# Side chains at the interface of a minibinder and a polyketide cyclase

The target was a polyketide cyclase from Actinomycetota.

Target sequence: MARYTATIRTPWSPEKAFSYMSDLRNFEEWDPGVSSSKLVEGDEPGSDAAYDVKVSGTELRYETREFDPPRRTVVEARTALLRSYDIIEVTAAPGGTEVLYDATLELNGPLRIADPILGLFFKRIGDKAAGGMQNILEGERIE

Starting minibinder: SMEGLSNEEKRRRLEAIRRKLKEIIRVLRKIQRRLTRRIKRIKAHPGKDADFKIRQNKSLINFVADFIVKLKDMIPDTEYQLSQL

This is the structural model for those sequences.
Amino acid sequence: MARYTATIRTPWSPEKAFSYMSDLRNFEEWDPGVSSSKLVEGDEPGSDAAYDVKVSGTELRYETREFDPPRRTVVEARTALLRSYDIIEVTAAPGGTEVLYDATLELNGPLRIADPILGLFFKRIGDKAAGGMQNILEGERIE
Amino acid sequence: SMEGLSNEEKRRRLEAIRRKLKEIIRVLRKIQRRLTRRIKRIKAHPGKDADFKIRQNKSLINFVADFIVKLKDMIPDTEYQLSQL
Repeated sequence: MARYTATIRTPWSPEKAFSYMSDLRNFEEWDPGVSSSKLVEGDEPGSDAAYDVKVSGTELRYETREFDPPRRTVVEARTALLRSYDIIEVTAAPGGTEVLYDATLELNGPLRIADPILGLFFKRIGDKAAGGMQNILEGERIE
Repeated sequence: SMEGLSNEEKRRRLEAIRRKLKEIIRVLRKIQRRLTRRIKRIKAHPGKDADFKIRQNKSLINFVADFIVKLKDMIPDTEYQLSQL
């Protein structure tokens, strides 16, 4: 299992930050590893929303597991080889908002032999995504 | 970190890393064969979202291929470090 967390402080309001980040159609605008993200279930972000995402060469279907605007959303993707579980959490702060991105990646079955190396690659991918968040949210990474 | 280790200790760690990389590559190749068989089964008995599932599993095969390349590139770096001890 690998986990990556980043917290970005932004001058945006909690409502604006959550609306932007929880809409996974926007994923390709800020994460350089994402080449395509499309809503395939539901009409808008929400509890019933699912997204087909091309990320780092893989095709994932992210399904919404929690949707609590303007504070928190959780999405999950499962494949034959891996499970991705991502939390976006938004907290009001003096002068703006703190946005937490908390990503977990679990490898399935025999692929778990690669767990010791997984963290290195996941950190590299996560650092790029956090940089994109910092840029798009007009913010600064604080964690 | 290998800072502060004797050359003998550095050698043992680098050799262990090289063995582990080769083992992981062997497992990854087995996984590619398993994914190929999975695609065949989906084509033989299509269910809901068969086209997406086929594309997804093909993308996983490509992901594993790229991962193997990256791991293979680490082996010459490890061998170079061994040559410096």

All structures and outcomes here were predicted rather than measured, so real binding may differ.

## The binder's first helix

The first round made two replacements, I17F/E23L, and the result scored above the start, becoming the reference, the best design so far. Binder position 17 had no steady contact before or after, while Leu23 lay against target Ile113, as Glu23 had. Leucine plausibly suited that nonpolar neighbour better, but neither replacement was tested alone.

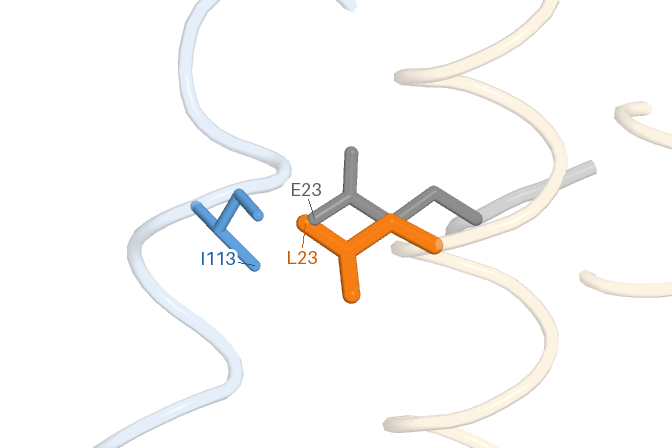
E23L beside target Ile113, with the old side chain gray, the new one orange and the target blue. Each close-up shows one of several predicted models, with close polar atoms joined by dashes; a bond that most other predictions lack is treated as absent in the text.

With V27L, computed binding went up sharply, and the replacement was carried forward. Binder Val27 had touched target Pro110 and Leu111; Leu27 rested on Leu111, and the binder's second helix gained contacts with target Glu59, Leu81 and Leu118. Leucine's longer reach may have seated both helices better.

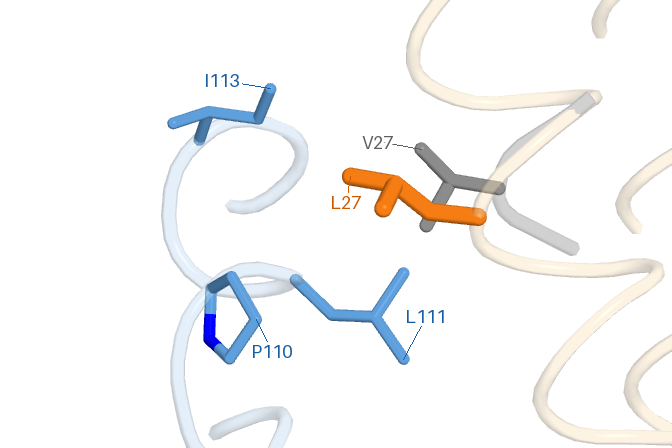
V27L with target Pro110, Leu111 and Ile113.

## The target's helical patch and the strand around its Glu59

I24W/F52W underperformed the reference in silico by a wide margin. Binder Trp24 kept target Ile113 but traded Ala114 for Ile117, while Trp52 kept target Asp52 and Arg61 but lost Glu59. Binder Leu23 and Leu27 lost their packing too, suggesting too much bulk at one or both sites.

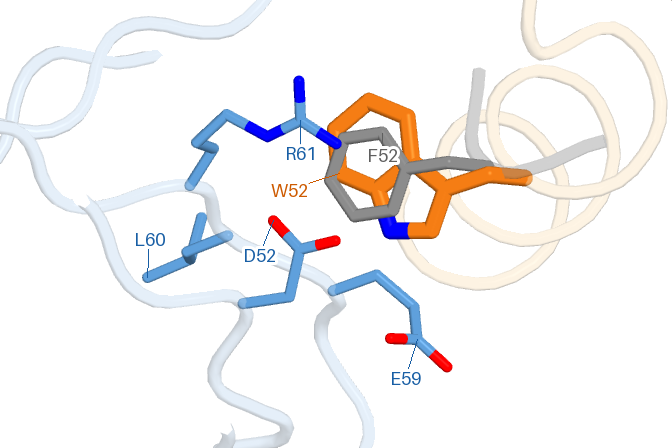
F52W with target Asp52, Glu59, Leu60 and Arg61.

Next came I24M/S59N, which scored far below the reference. Binder Ile24 had sat against target Ile113 and Ala114, and binder Ser59 had hydrogen-bonded to the backbone of target Glu59. The variant could not be placed reliably, leaving no new contacts to explain the drop.

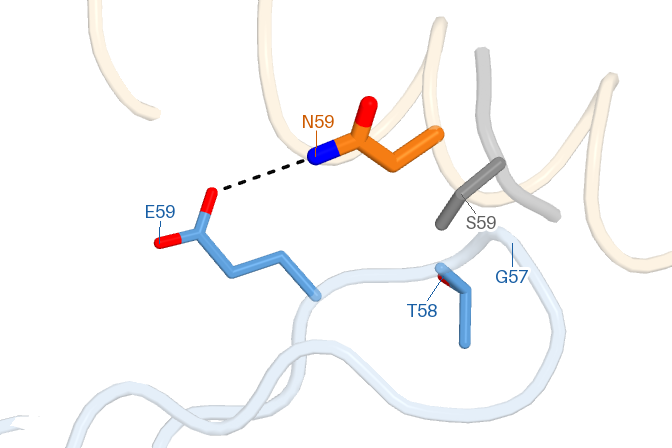
S59N with target Gly57, Thr58 and Glu59.

Computed binding went down with L28Y. Binder Tyr28 kept leucine's contact with target Leu111 and added a hydrogen bond to its backbone. However, the first helix lost contacts with target Ile113, Ala114 and Ile117, so accommodating the ring probably cost more than the bond returned.

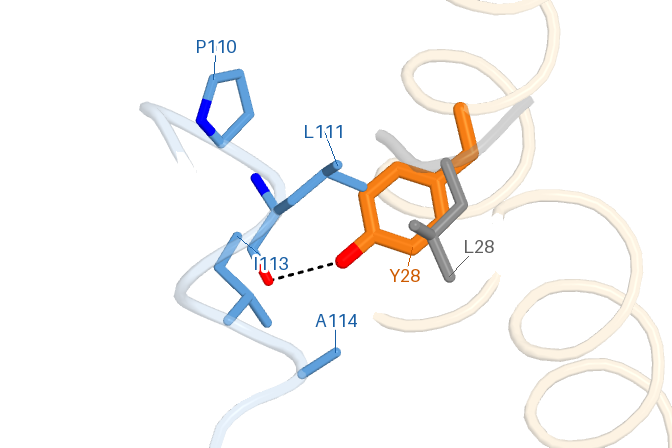
L28Y with target Pro110, Leu111, Ile113 and Ala114.

R38D/R55S scored level with the reference and was not kept. Binder Asp38 gave up arginine's contact with target Ala80, while Ser55 hydrogen-bonded to target Glu59, where Arg55 had packed. Either both changes mattered little or they offset each other.

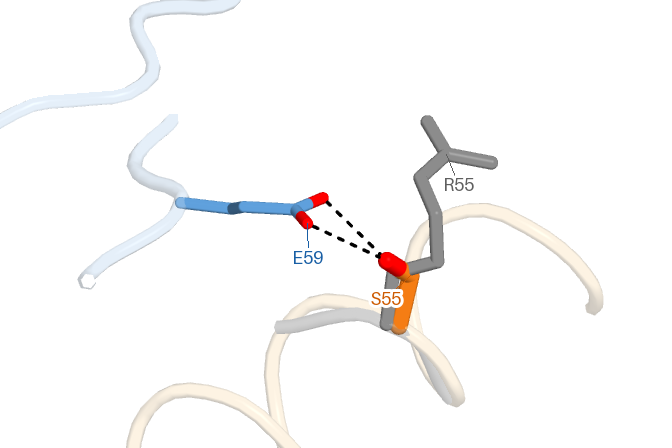
R55S beside target Glu59.

F52K sent computed binding steeply down. Binder Phe52 had lain across target Asp52, Glu59 and Arg61, whereas lysine found no lasting partner and the binder shifted. Although those target residues were charged, they seemed to favor a flat ring over a flexible, positive side chain.

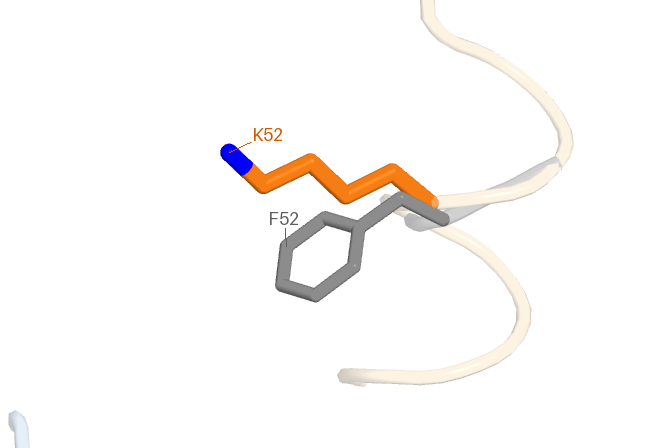
F52K, with the old binder laid onto the new pose.

## Along both binder helices

In the following round, K70F scored below the reference. Binder Lys70 had touched target Phe121, and the new ring also reached Ile117, Leu120 and Arg124. Yet binder Leu27, Val64 and Met74 lost contacts, so richer local packing apparently came at the expense of the wider fit.

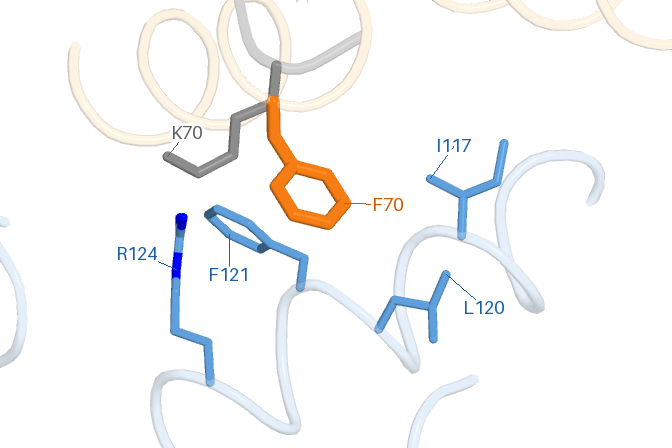
K70F with target Ile117, Leu120, Phe121 and Arg124.

The pair L35H/L60M greatly underperformed in silico. Binder position 35 only grazed the target in either form. Met60 kept leucine's contacts with target Thr79, Leu81 and Leu82 and added Thr58, but binder Gln56 lost its packing and backbone hydrogen bond with target Glu59. That loss may explain the result, though it could not be assigned to either replacement.

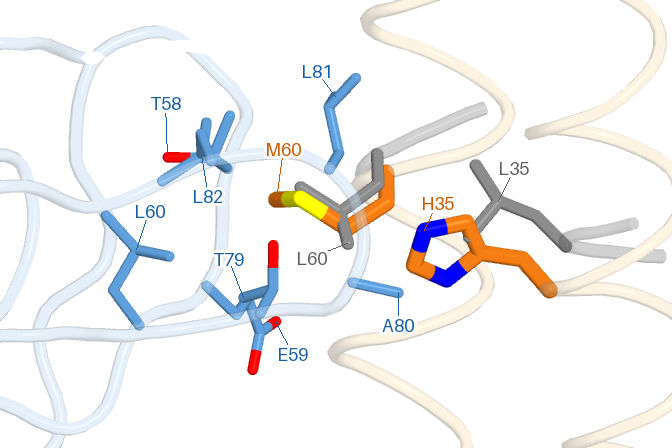
L35H/L60M with target Thr58, Thr79, Ala80, Leu81 and Leu82 among the residues drawn.

I24T brought computed binding down. Threonine merely brushed target Ile113 and Ala114, where isoleucine had packed, and binder Leu23 and Leu27 lost their contacts. A smaller, more polar side chain seemed unable to fill this hydrophobic spot.

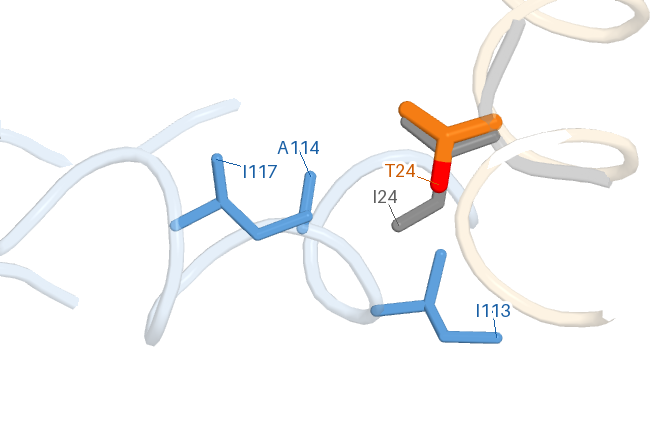
I24T with target Ile113, Ala114 and Ile117.

With Q56K, the design scored far below the reference. Binder Gln56 had touched target Glu59 and Thr79 and hydrogen-bonded to the Glu59 backbone. Lysine held none of this, and the binder moved, suggesting that the amide had helped fix its position along the strand.

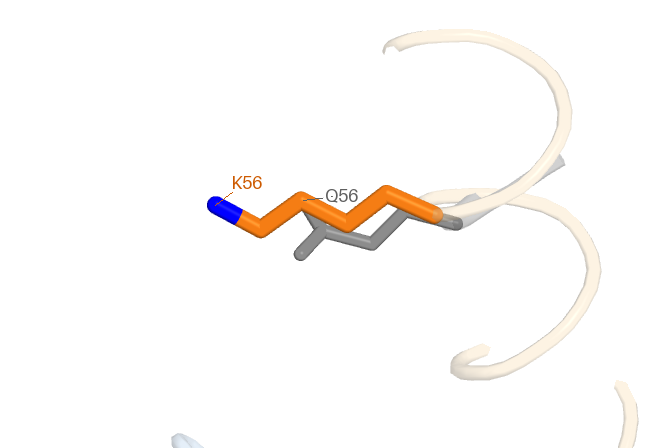
Q56K, with the old binder superimposed on the new pose.

L23R left computed binding about unchanged, and leucine stayed. Binder Arg23 leaned on target Ile113 just as Leu23 had, presumably through the nonpolar stretch of its side chain.

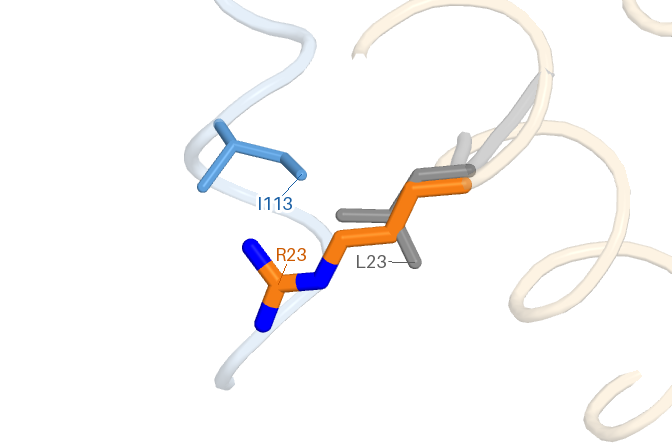
L23R beside target Ile113.

One position along, I24R underperformed the reference in silico. Binder Arg24 exchanged packing on target Ile113 and Ala114 for contact with Leu111 and a salt bridge to Asp115, while binder Phe17, Leu23 and Phe67 lost contacts. The charge pair apparently could not repay the lost hydrophobic fit.

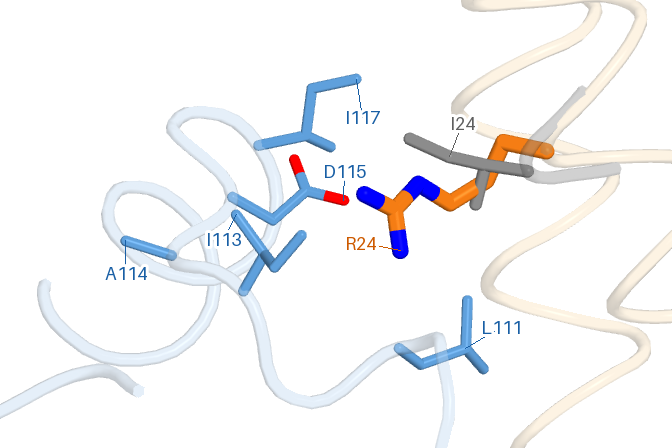
I24R with target Leu111, Ile113, Ala114, Asp115 and Ile117.

## The binder's second helix

Computed binding went far down with F52L/F67L. Binder Leu52 kept none of the ring's strand contacts. Binder Phe67 had spanned target Ala114, Ile117, Leu118 and Phe121, but Leu67 reached only Phe121, and the pose changed. Leucine probably covered too little surface, though this round could not separate the two sites.

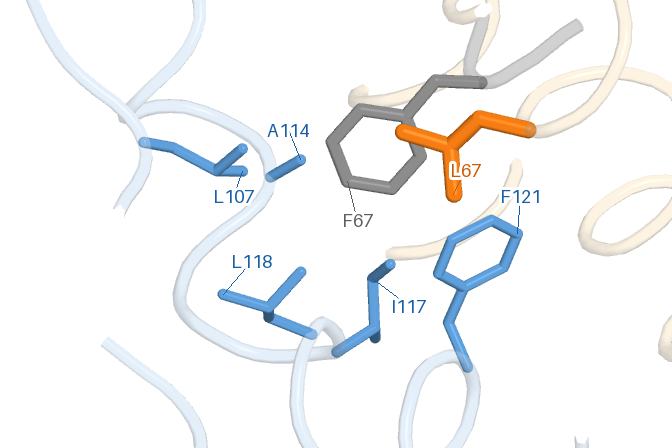
F67L with target Leu107, Ala114, Ile117, Leu118 and Phe121.

K70Y scored far below the reference. Binder Tyr70 added target Leu120 to lysine's contact with Phe121, while binder Leu23, Leu27 and Met74 lost packing. As with phenylalanine, a ring here seemed to disturb contacts elsewhere.

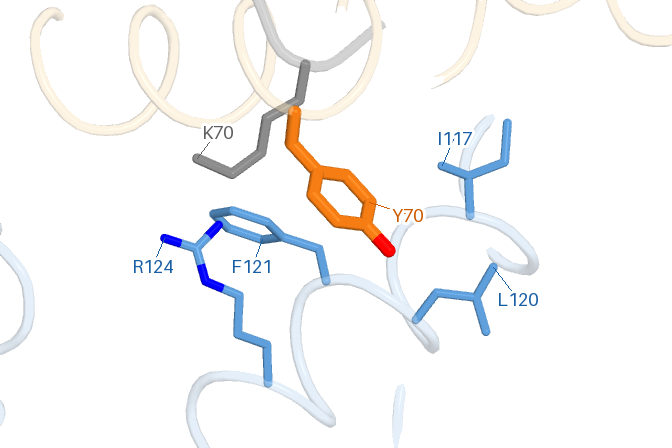
K70Y with target Ile117, Leu120, Phe121 and Arg124.

F52Y underperformed heavily in silico. The replacement added just a hydroxyl, yet binder Tyr52 only skimmed target Arg61 and no longer packed on Asp52 or Glu59. Binder Asp49 lost its salt bridge to target Arg61, and binder Gln56 its backbone hydrogen bond. The site may have had no room for a polar tip on the ring.

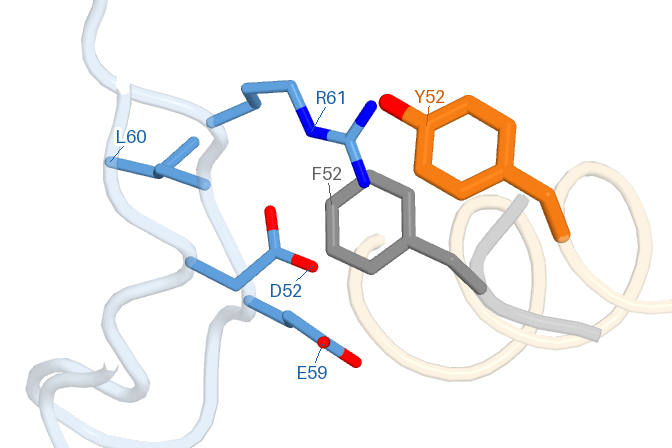
F52Y with target Asp52, Glu59, Leu60 and Arg61.

V64A outperformed the reference in silico and took its place. Binder Ala64 hardly reached target Leu81, which valine had pressed against. Instead, binder Ile31 met that leucine, and binder Phe63 and Phe67 reached target Leu107, although some other contacts lapsed. Removing a beta-branched residue may have favored the helix and let its neighbours settle.

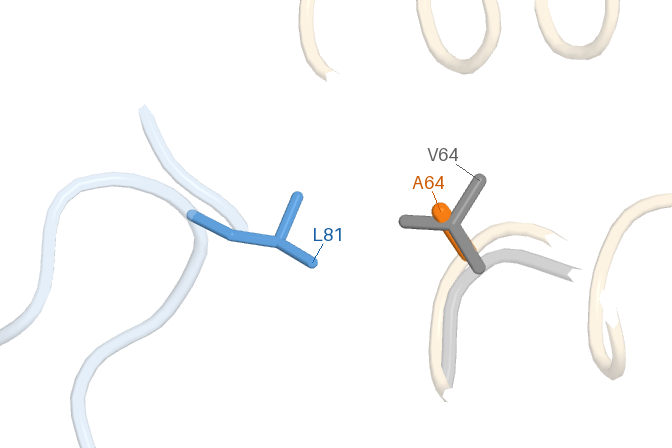
V64A beside target Leu81.

Against this new reference, Q56W drove computed binding sharply down. Tryptophan lay on target Leu60, Arg61 and Thr79 but lacked glutamine's hydrogen bond to the Glu59 backbone, and binder Asp49 lost its salt bridge. As with lysine, the missing amide was a likely cause.

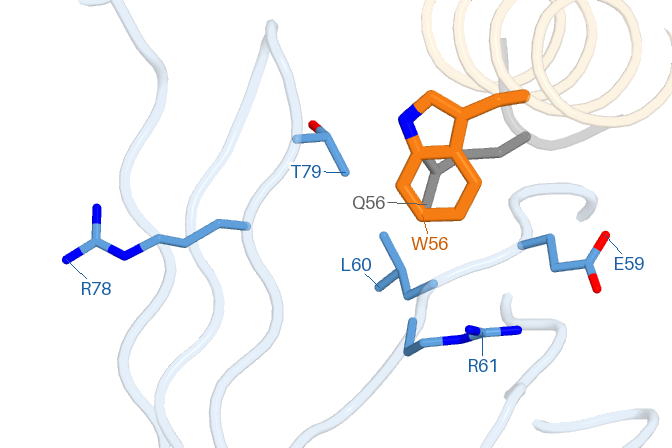
Q56W with target Glu59, Leu60, Arg61, Arg78 and Thr79.

A64R scored on a par with the reference, so alanine remained. Like alanine, binder Arg64 only glanced off target Leu81. Small size therefore seemed unnecessary; both residues favor helices more than valine does, which may have been what counted.

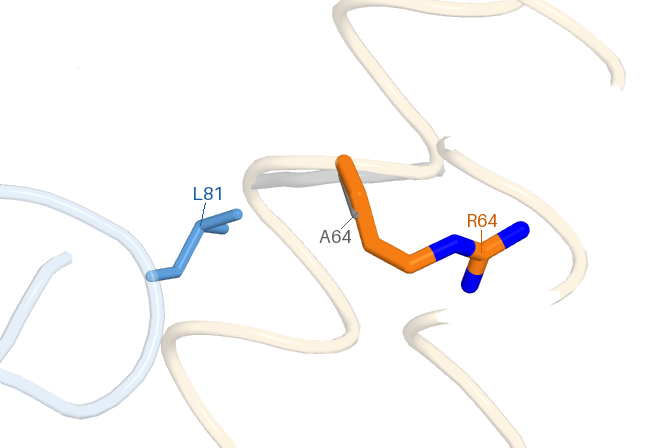
A64R beside target Leu81.

## The whole interface

The best design overall carried I17F/E23L/V27L/V64A and scored far above the start.

Its sequence: SMEGLSNEEKRRRLEAFRRKLKLIIRLLRKIQRRLTRRIKRIKAHPGKDADFKIRQNKSLINFAADFIVKLKDMIPDTEYQLSQL

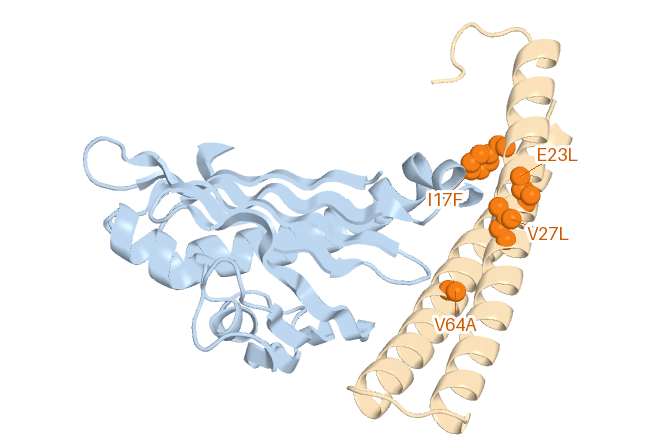
The final complex, with the target pale blue, the binder pale orange and side chains that differ from the start as orange spheres.

So what did this target want from a binder? Against its helical patch, the predictions favored medium-sized aliphatic side chains: binder Ile24 on target Ile113 and Ala114, and binder Leu27 and Leu28 on target Leu111. Binder Leu60, Phe63 and Phe67 extended the hydrophobic face across target Leu81, Leu82, Leu107 and Phe121, though none was varied alone.

Along the target's strand, the predictions favored a plain phenyl ring at binder position 52 and glutamine at 56. Binder Gln56 and Ser59 both hydrogen-bonded to the backbone of target Glu59, while binder Asp49 paired with target Arg61. Binder position 23 accepted leucine or arginine, and position 64 favored alanine over valine while tolerating arginine.

On the binder, the predictions argued against aromatic rings at 70, tyrosine at 28, polar or charged residues at 24, and even a conservative change at 52. They favored preserving the fit of both helices over adding contacts at any single site.